A nanobody against a PAS domain-containing protein

A phenylalanine sits on a strand of the target, a PAS domain-containing protein from Erythrobacteraceae, offering a binder both an aromatic ring and a backbone able to form hydrogen bonds. The site around it joins strands to a helical surface that mixes hydrophobic and acidic side chains.

The target sequence is: MGDGGIDQGQLDRLFTSALEAAVARIEKDGHFFPLVFELRANGIIHNLAVLDLAPINGSEGVRERLAELLRPRAESGKIHAVAIVLHRPSEKAFCVQMRASNYSRDIEVPFSIGVEGLIRRRRRVTLGDFTAEQATNAIF

The starting nanobody is: QLQLVESGGGLVQAGGSMRLSCAASGSISIDTMGWHRQAPGKQRELVAAIYDSYTRYDDSVKGRFTISRDNTKNTVYLQMNSLKVEDTAVYYCARKNPLLSGELYWGQGTQVTVSS

Predicted complex (target, then binder):
């Protein structure tokens, strides 16, 4: 329960929502384009369908474009937190960038993919140890 | 004040089963919970971890041990089947909130002794 903004429980729910979506996408497709989740002022978590964001500069350009898109929404008070999920295929990990006025960390999520099923082969994700790193808050 | 209290350890014959419990003093629903063990003269090592519904096991226990949790009771379990003498150790419950620090919070431990 947070004072003057977002609390730990809301941050936790936002992170879990983003994590579950990323895992589901990896299990279904083996990869995903950036996912963006907003915790809006009314307390609702919304998945934004933000897809083709950075045809030019790869993951760095995507990060900058997402900050530009989200910053006005943060400044206007329409959103209280965001989770941005970026896939890092070469590192077998994805990163969940968590941002709010009182929180700014990148959560690295390592994973491995197994295959299950004898007839209908299905991907199964196993998650490694999460690590959180302080990050510059370009959104709030 | 986070507190973790393990229970369920004791003496068991090889091939037997045992279930460990770890009761937390607060909500664990958003935490990574785990079991680690330390045999005499050895370093503490991860046995199993759980976040949400996602589980991970050390290779030496895969297929024999199962981690689970009941968030309504703030409790994590380790079901240990087909126990071997090499499983003898002090088992520690551990908790980490993935959004805060990287530090693990430990319980006091419970002894598991597997006799041949």
């Amino acid at each position: 329960m947070g004072d003057g903004g977002i609390d730990q429980g809301q941050l936790d729910r936002l992170f879990t929502s983003a994590l579950e979506a990323a895992v589901a996408r990896i299990e279904k497709d083996g990869h995903f384009f950036p996912l963006v989740f907003e915790l809006r002022a009314n307390g609702i978590i919304h998945n934004l369908a933000v897809l083709d964001l950075a045809p030019i500069n790869g993951s760095e350009g995507v990060r900058e474009r997402l900050a530009e898109l989200l910053r006005p929404r943060a400044e206007s008070g329409k959103i209280h937190a965001v989770a941005i999920v970026l896939h890092r295929p070469s590192e077998k990990a994805f990163c969940v960038q968590m941002r709010a006025s009182n929180y700014s960390r990148d959560i690295e999520v390592p994973f491995s993919i197994g295959v299950e099923g004898l007839i209908r082969r299905r991907r199964r994700v196993t998650l490694g140890d999460f690590t959180a790193e302080q990050a510059t808050n370009a959104i709030f | 004040q986070l507190q973790l209290v393990e229970s369920g350890g004791g003496l068991v014959q090889a091939g037997g089963s045992m279930r460990l419990s770890c009761a937390a003093s607060g909500s664990i629903s958003i935490d990574t919970m785990g079991w680690h063990r330390q045999a005499p003269g050895k370093q503490r090592e991860l046995v199993a971890a759980i976040y949400d519904s996602y589980t991970r096991y050390d290779d030496s226990v895969k297929g024999r041990f199962t981690i689970s949790r009941d968030n309504t009771k703030n409790t994590v379990y380790l079901q240990m089947n087909s126990l071997k003498v090499e499983d003898t150790a002090v088992y520690y419950c551990a908790r980490k909130n993935p959004l805060l620090s990287g530090e693990l919070y430990w319980g006091q431990g419970t002894q598991v002794t597997v006799s041949s």

All structures and outcomes here are computed predictions, not laboratory measurements. Each trial makes one mutation in the template, meaning the best design so far, and is compared with it. At the start, the phenylalanine, target Phe130, meets binder Tyr51 from the CDR2 loop and Lys96 and Pro98 from CDR3. Residues are numbered sequentially along each chain, not by an antibody scheme.

The first trial changes binder Ile30 to Lys in CDR1, and the variant's engagement with the target likely fades sharply. The isoleucine rests against target Asp12, whereas the lysine variant has no reliable placement. A positive charge near an aspartate looks attractive, but this spot may prefer a compact, nonpolar side chain.

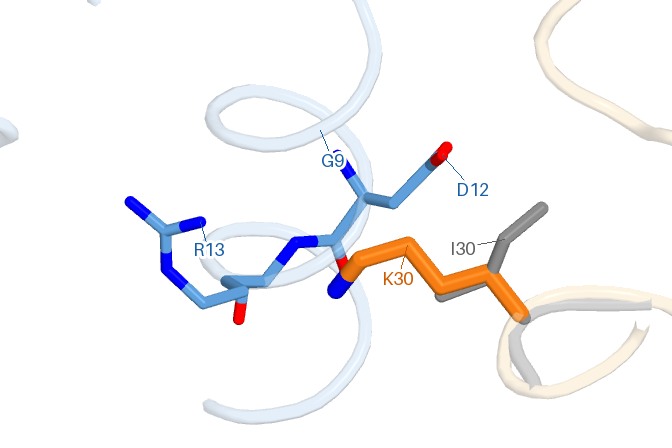
Ile30 to Lys, laid onto the template's pose, with the old side chain gray, the new one orange, and target Gly9, Asp12 and Arg13 blue. Here and below, any dashes link polar atoms that lie close in one sampled model; the text counts only contacts that most of the models share.

Changing Lys96 to Gly in CDR3 would, on this prediction, make binding much weaker. The lysine forms a salt bridge with target Asp129 and a hydrogen bond to the backbone of Phe130. With glycine, no dependable complex emerges, plausibly because these polar anchors are removed and the loop becomes more flexible.

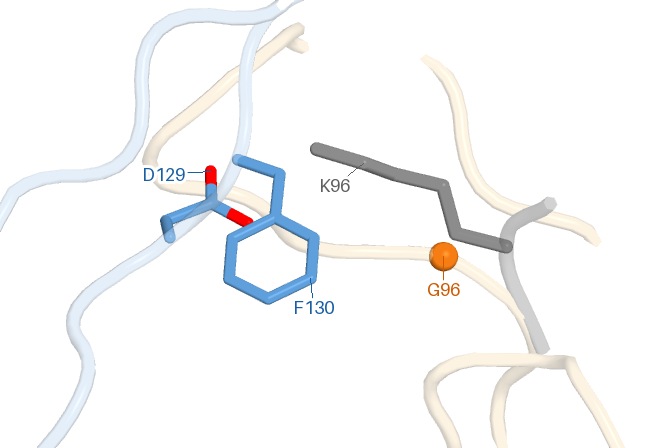
Lys96 to Gly, laid onto the template's pose, beside target Asp129 and Phe130.

With the mutation of Tyr54 to Met in CDR2, the modelled complex weakens greatly. The tyrosine lies against target Leu19, Val23 and Leu127, spanning helix and strand. Methionine is also hydrophobic, yet leaves the binder's position uncertain, which suggests that the patch needs a broad, rigid ring.

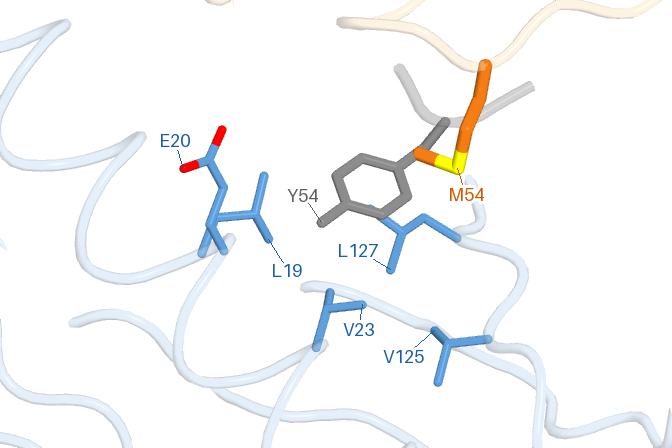
Tyr54 to Met, with target Leu19, Glu20, Val23, Val125 and Leu127.

When Leu99 goes to Pro in CDR3, engagement likely falls steeply. The leucine nestles among target Leu11, Asp12, Phe15, Tyr103 and Ile107, and its backbone hydrogen-bonds to Tyr103. The variant cannot be placed with confidence. Proline has less reach, restricts the backbone and lacks an amide hydrogen, any of which could be responsible.

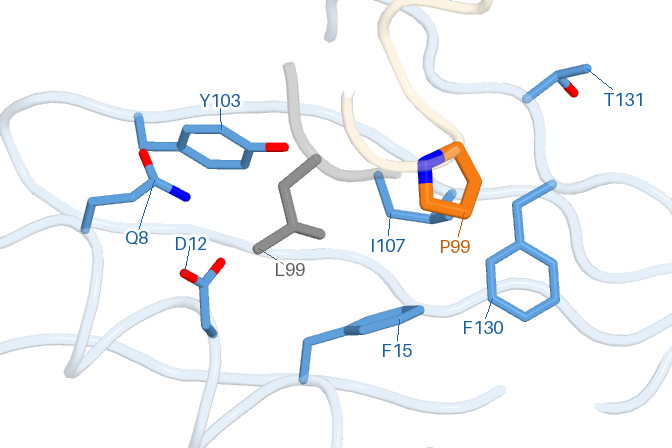
Leu99 to Pro, laid onto the template's pose, near target Asp12, Phe15, Tyr103 and Ile107.

Mutating Asn97 to Gln in CDR3 is predicted to make binding about the same, so the template stays. The asparagine only grazes target Gln8 and Asp12, and glutamine finds no lasting partner. Binder Tyr51 loses its hydrogen bond to target Thr16, and binder Leu99 its contact with Asp12, at no evident cost.

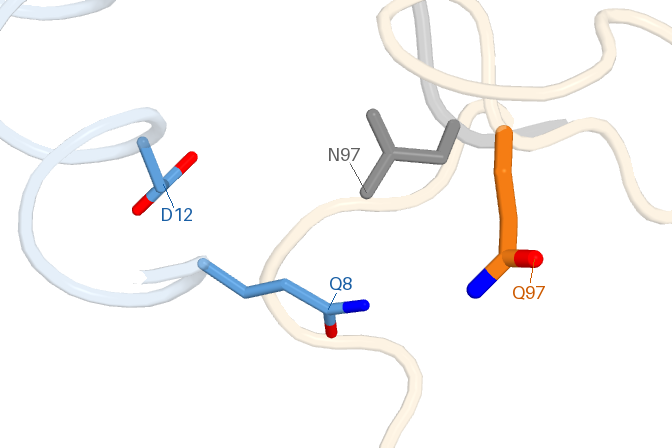
Asn97 to Gln, with target Gln8 and Asp12.

On changing Arg56 to Asn in CDR2, the computed complex weakens. Arginine lies along target Thr126 and Gly128 and hydrogen-bonds to the backbone of Leu127 and Gly128. Asparagine merely brushes Thr126 and Leu127. Although polar, it is probably too short to reach the same backbone groups.

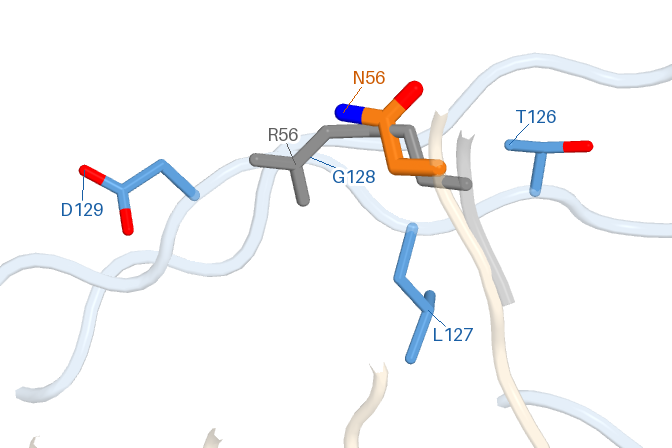
Arg56 to Asn, with target Thr126, Leu127, Gly128 and Asp129.

The next trial takes Ser53 to Arg in CDR2, and engagement likely intensifies. Serine has no persistent target contact, and arginine makes only a glancing one with target Glu20. So light a touch explains little, though the positive charge may ease the repulsion between Glu20 and the binder's neighbouring Asp52. This variant becomes the template.

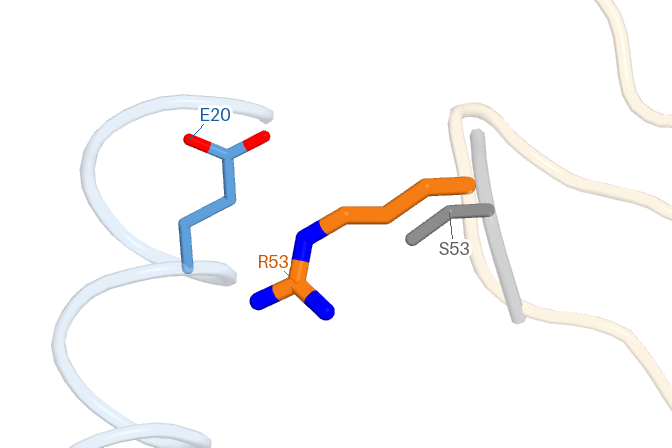
Ser53 to Arg, with target Glu20.

Changing Tyr51 to Leu in CDR2 would make predicted binding far weaker. The tyrosine presses against target Phe15, Leu19 and Phe130 and hydrogen-bonds to Thr16. The leucine variant settles into no convincing arrangement. Hydrophobicity alone seems insufficient here, perhaps because a flat ring fits the phenylalanines better than a shorter, branched chain.

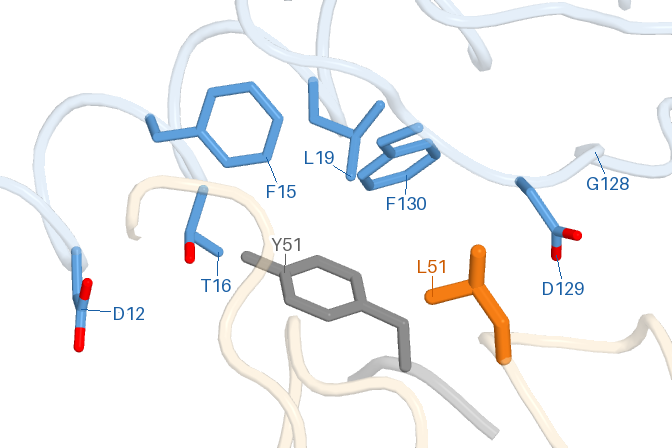
Tyr51 to Leu, with target residues including Phe15, Thr16, Leu19 and Phe130.

After the mutation of Leu100 to Val in CDR3, the modelled complex holds much as before, and the template keeps leucine. Both residues skim target Arg105 and Ala132, and leucine also approaches Gln8. The hydrogen bond from this position to Arg105 uses the binder's backbone, which may explain the tolerance.

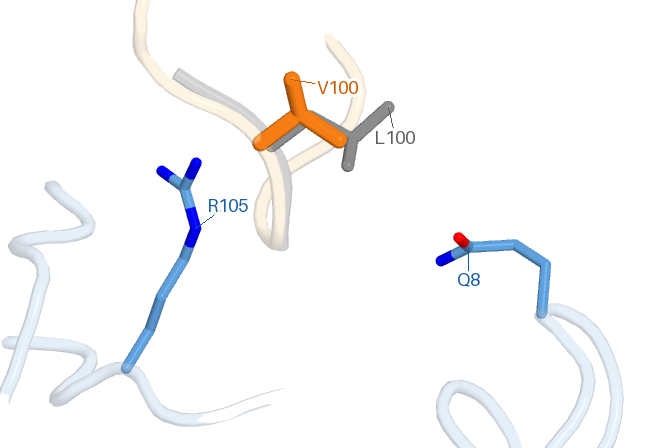
Leu100 to Val, with target Gln8 and Arg105.

With Asp52 changed to Leu in CDR2, engagement likely grows. The aspartate holds a negative charge close to target Glu20, whereas leucine rests against Thr16 and Glu20. Binder Leu99 gains a backbone hydrogen bond to target Arg105, while binder Tyr51 loses its bond to Thr16. Trading repulsion for close packing is the probable benefit, and Leu52 joins Arg53 in the template.

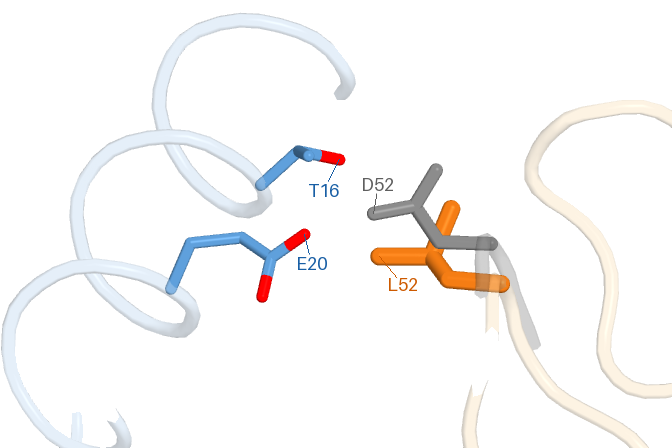
Asp52 to Leu, with target Thr16 and Glu20.

Mutating Tyr54 to Asn would, by this prediction, make binding much weaker. In the current template the tyrosine covers target Leu19, Glu20, Val23 and Leu127 and hydrogen-bonds to Glu20. Asparagine, like methionine, yields no trustworthy bound structure. It appears that neither a small polar group nor a flexible hydrophobic one replaces the ring.

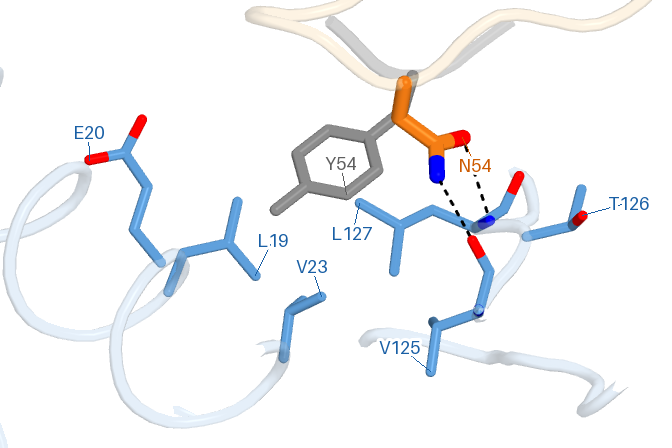
Tyr54 to Asn, with target residues including Leu19, Glu20, Val23 and Leu127.

Owing to the mutation of Pro98 to Trp in CDR3, the predicted complex weakens greatly. Proline sits against target Phe15 and Phe130, while tryptophan lies along Asp129, Phe130 and Thr131. Binder Lys96 loses its hydrogen bond to the Phe130 backbone. The backbone bond to target Arg105 passes from binder Leu99 to Leu100, which also gains contact with target Gln8. The bulky ring seems to shift a loop that proline holds in shape.

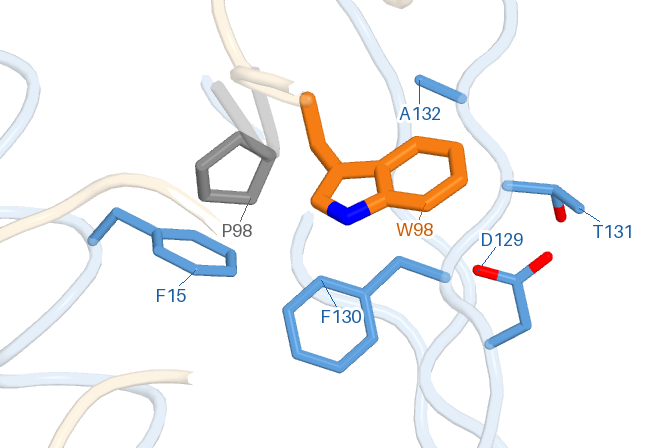
Pro98 to Trp, with target Phe15, Asp129, Phe130, Thr131 and Ala132.

For Thr55 to Ser in CDR2, engagement likely remains steady, and the template is unchanged. Either residue only just reaches target Thr126, so the threonine's methyl group appears to matter little. Binder Arg56 picks up contact with target Asp129 without evident benefit.

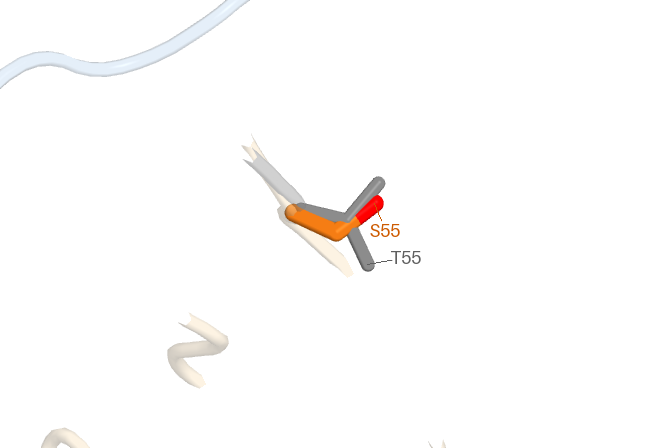
Thr55 to Ser, with no target residue close enough to be drawn.

Changing Tyr51 to Asn is expected to make binding far weaker. The ring's contacts with target Phe15, Leu19 and Phe130 give way to a hydrogen bond to the Gly128 backbone. The rest of CDR2 readjusts: binder Leu52 and Arg53 reach target Leu19 and Leu127 respectively, but binder Tyr54 leaves Val23 and Arg56 loses its bond to Leu127. Together with the leucine result, this points to aromatic packing as the main job of position 51.

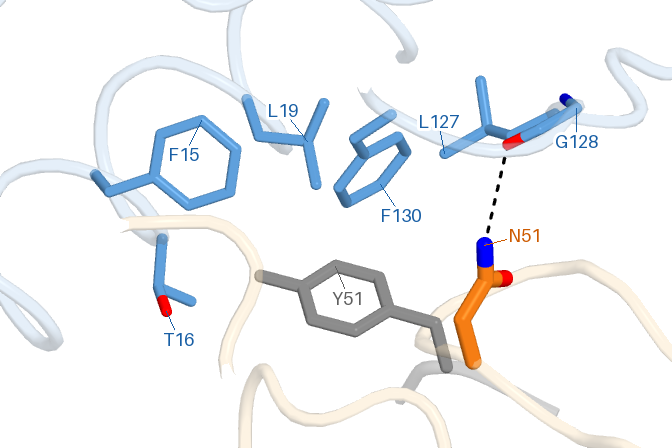
Tyr51 to Asn, with target residues including Phe15, Leu19, Gly128 and Phe130.

With Arg53 mutated to Lys, the computed complex stays about as stable, and arginine is retained. In this template the arginine forms salt bridges with target Glu20 and Glu27, while lysine keeps no regular contact. These bridges apparently add little, as is common for charge pairs exposed to water.

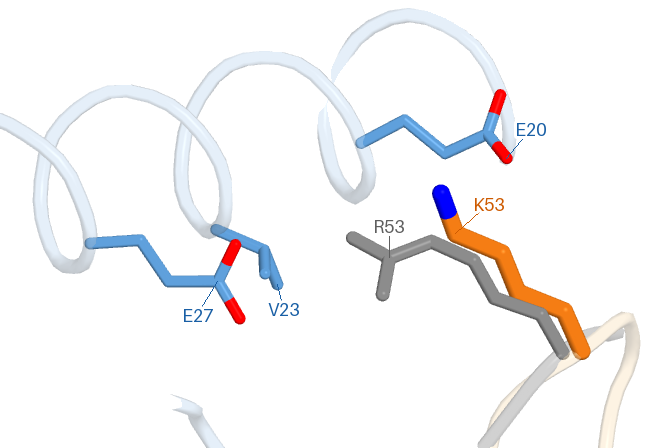
Arg53 to Lys, with target Glu20, Val23 and Glu27.

When Gly102 goes to Asn in CDR3, engagement likely intensifies. Glycine has no settled contact, but asparagine fits against target Thr131 and Ala132 and hydrogen-bonds to the Ala132 backbone. Binder Leu100 gains contact with target Gln8 and a backbone bond to Arg105, and binder Arg56 meets Asp129, while binder Leu52 and Pro98 ease away from Glu20 and Phe15 respectively. The gain plausibly comes from a longer hold on the strand, and Asn102 enters the template.

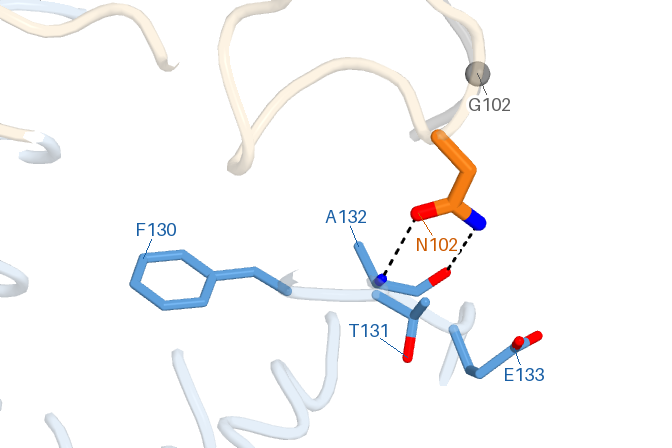
Gly102 to Asn, with target Phe130, Thr131, Ala132 and Glu133.

Mutating Arg53 to Thr would make predicted binding little different, and the template stands. The salt bridge to target Glu20 disappears, as do the contacts of binder Tyr54 with Glu20, and threonine finds no stable partner. Arginine's earlier advantage may have depended on the acidic Asp52 beside it, which leucine has since replaced.

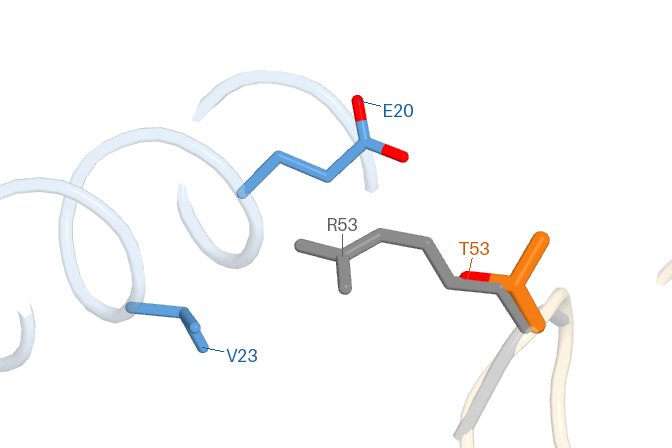
Arg53 to Thr, with target Glu20 and Val23.

On changing Asn102 to Glu, the modelled complex weakens. Glutamate keeps the hydrogen bond to the backbone of target Ala132 but loses the snug fit against Thr131 and Ala132, and binder Leu100 loses its backbone bond to target Arg105. A short, neutral amide seems to suit this strand better than a longer, charged side chain.

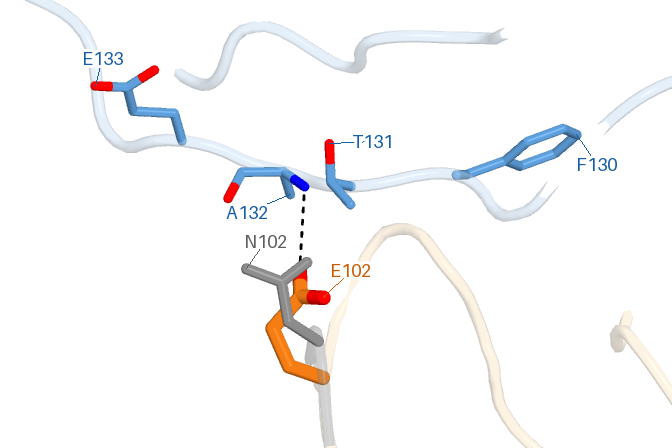
Asn102 to Glu, with target Phe130, Thr131, Ala132 and Glu133.

The best design of the series carries Asp52 to Leu, Ser53 to Arg and Gly102 to Asn. It is predicted to bind far better than the starting nanobody, and its interface is modelled with confidence.

Its sequence is: QLQLVESGGGLVQAGGSMRLSCAASGSISIDTMGWHRQAPGKQRELVAAIYLRYTRYDDSVKGRFTISRDNTKNTVYLQMNSLKVEDTAVYYCARKNPLLSNELYWGQGTQVTVSS

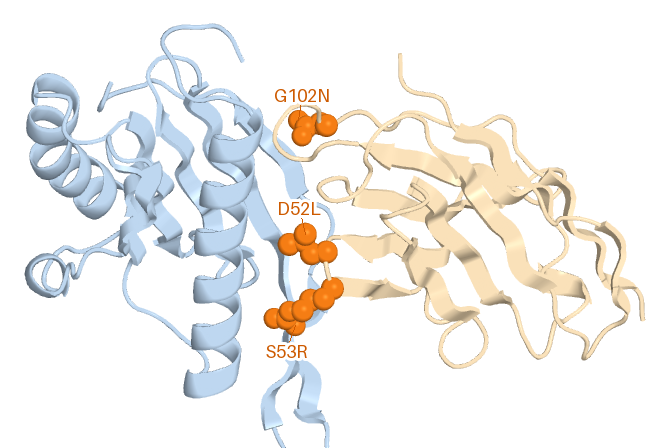
The whole final complex, with the target pale blue, the binder pale orange and the side chains that differ from the start as orange spheres.

Against this target, the predictions favor a hydrophobic centre built on aromatic rings at binder positions 51 and 54, the first facing target Phe15, Leu19 and Phe130 and the second Val23 and Leu127. They also favor binder Pro98 against Phe130, Leu99 among Leu11, Phe15 and Ile107, and Ile30 beside Asp12.

Around that centre, they favor polar side chains that reach the target's backbone: binder Arg56 to Gly128, Lys96 to Phe130 with a salt bridge to Asp129, and Asn102 to Ala132. Position 52 does better with a neutral, hydrophobic residue. With leucine there, position 53 accepts arginine, lysine or threonine, and positions 55, 97 and 100 tolerate the conservative mutations tried. The predictions disfavor acidic side chains at 52 and 102, lysine at 30, shortened side chains at 56 and 96, a bulky ring at 98, proline at 99 and the loss of either tyrosine ring.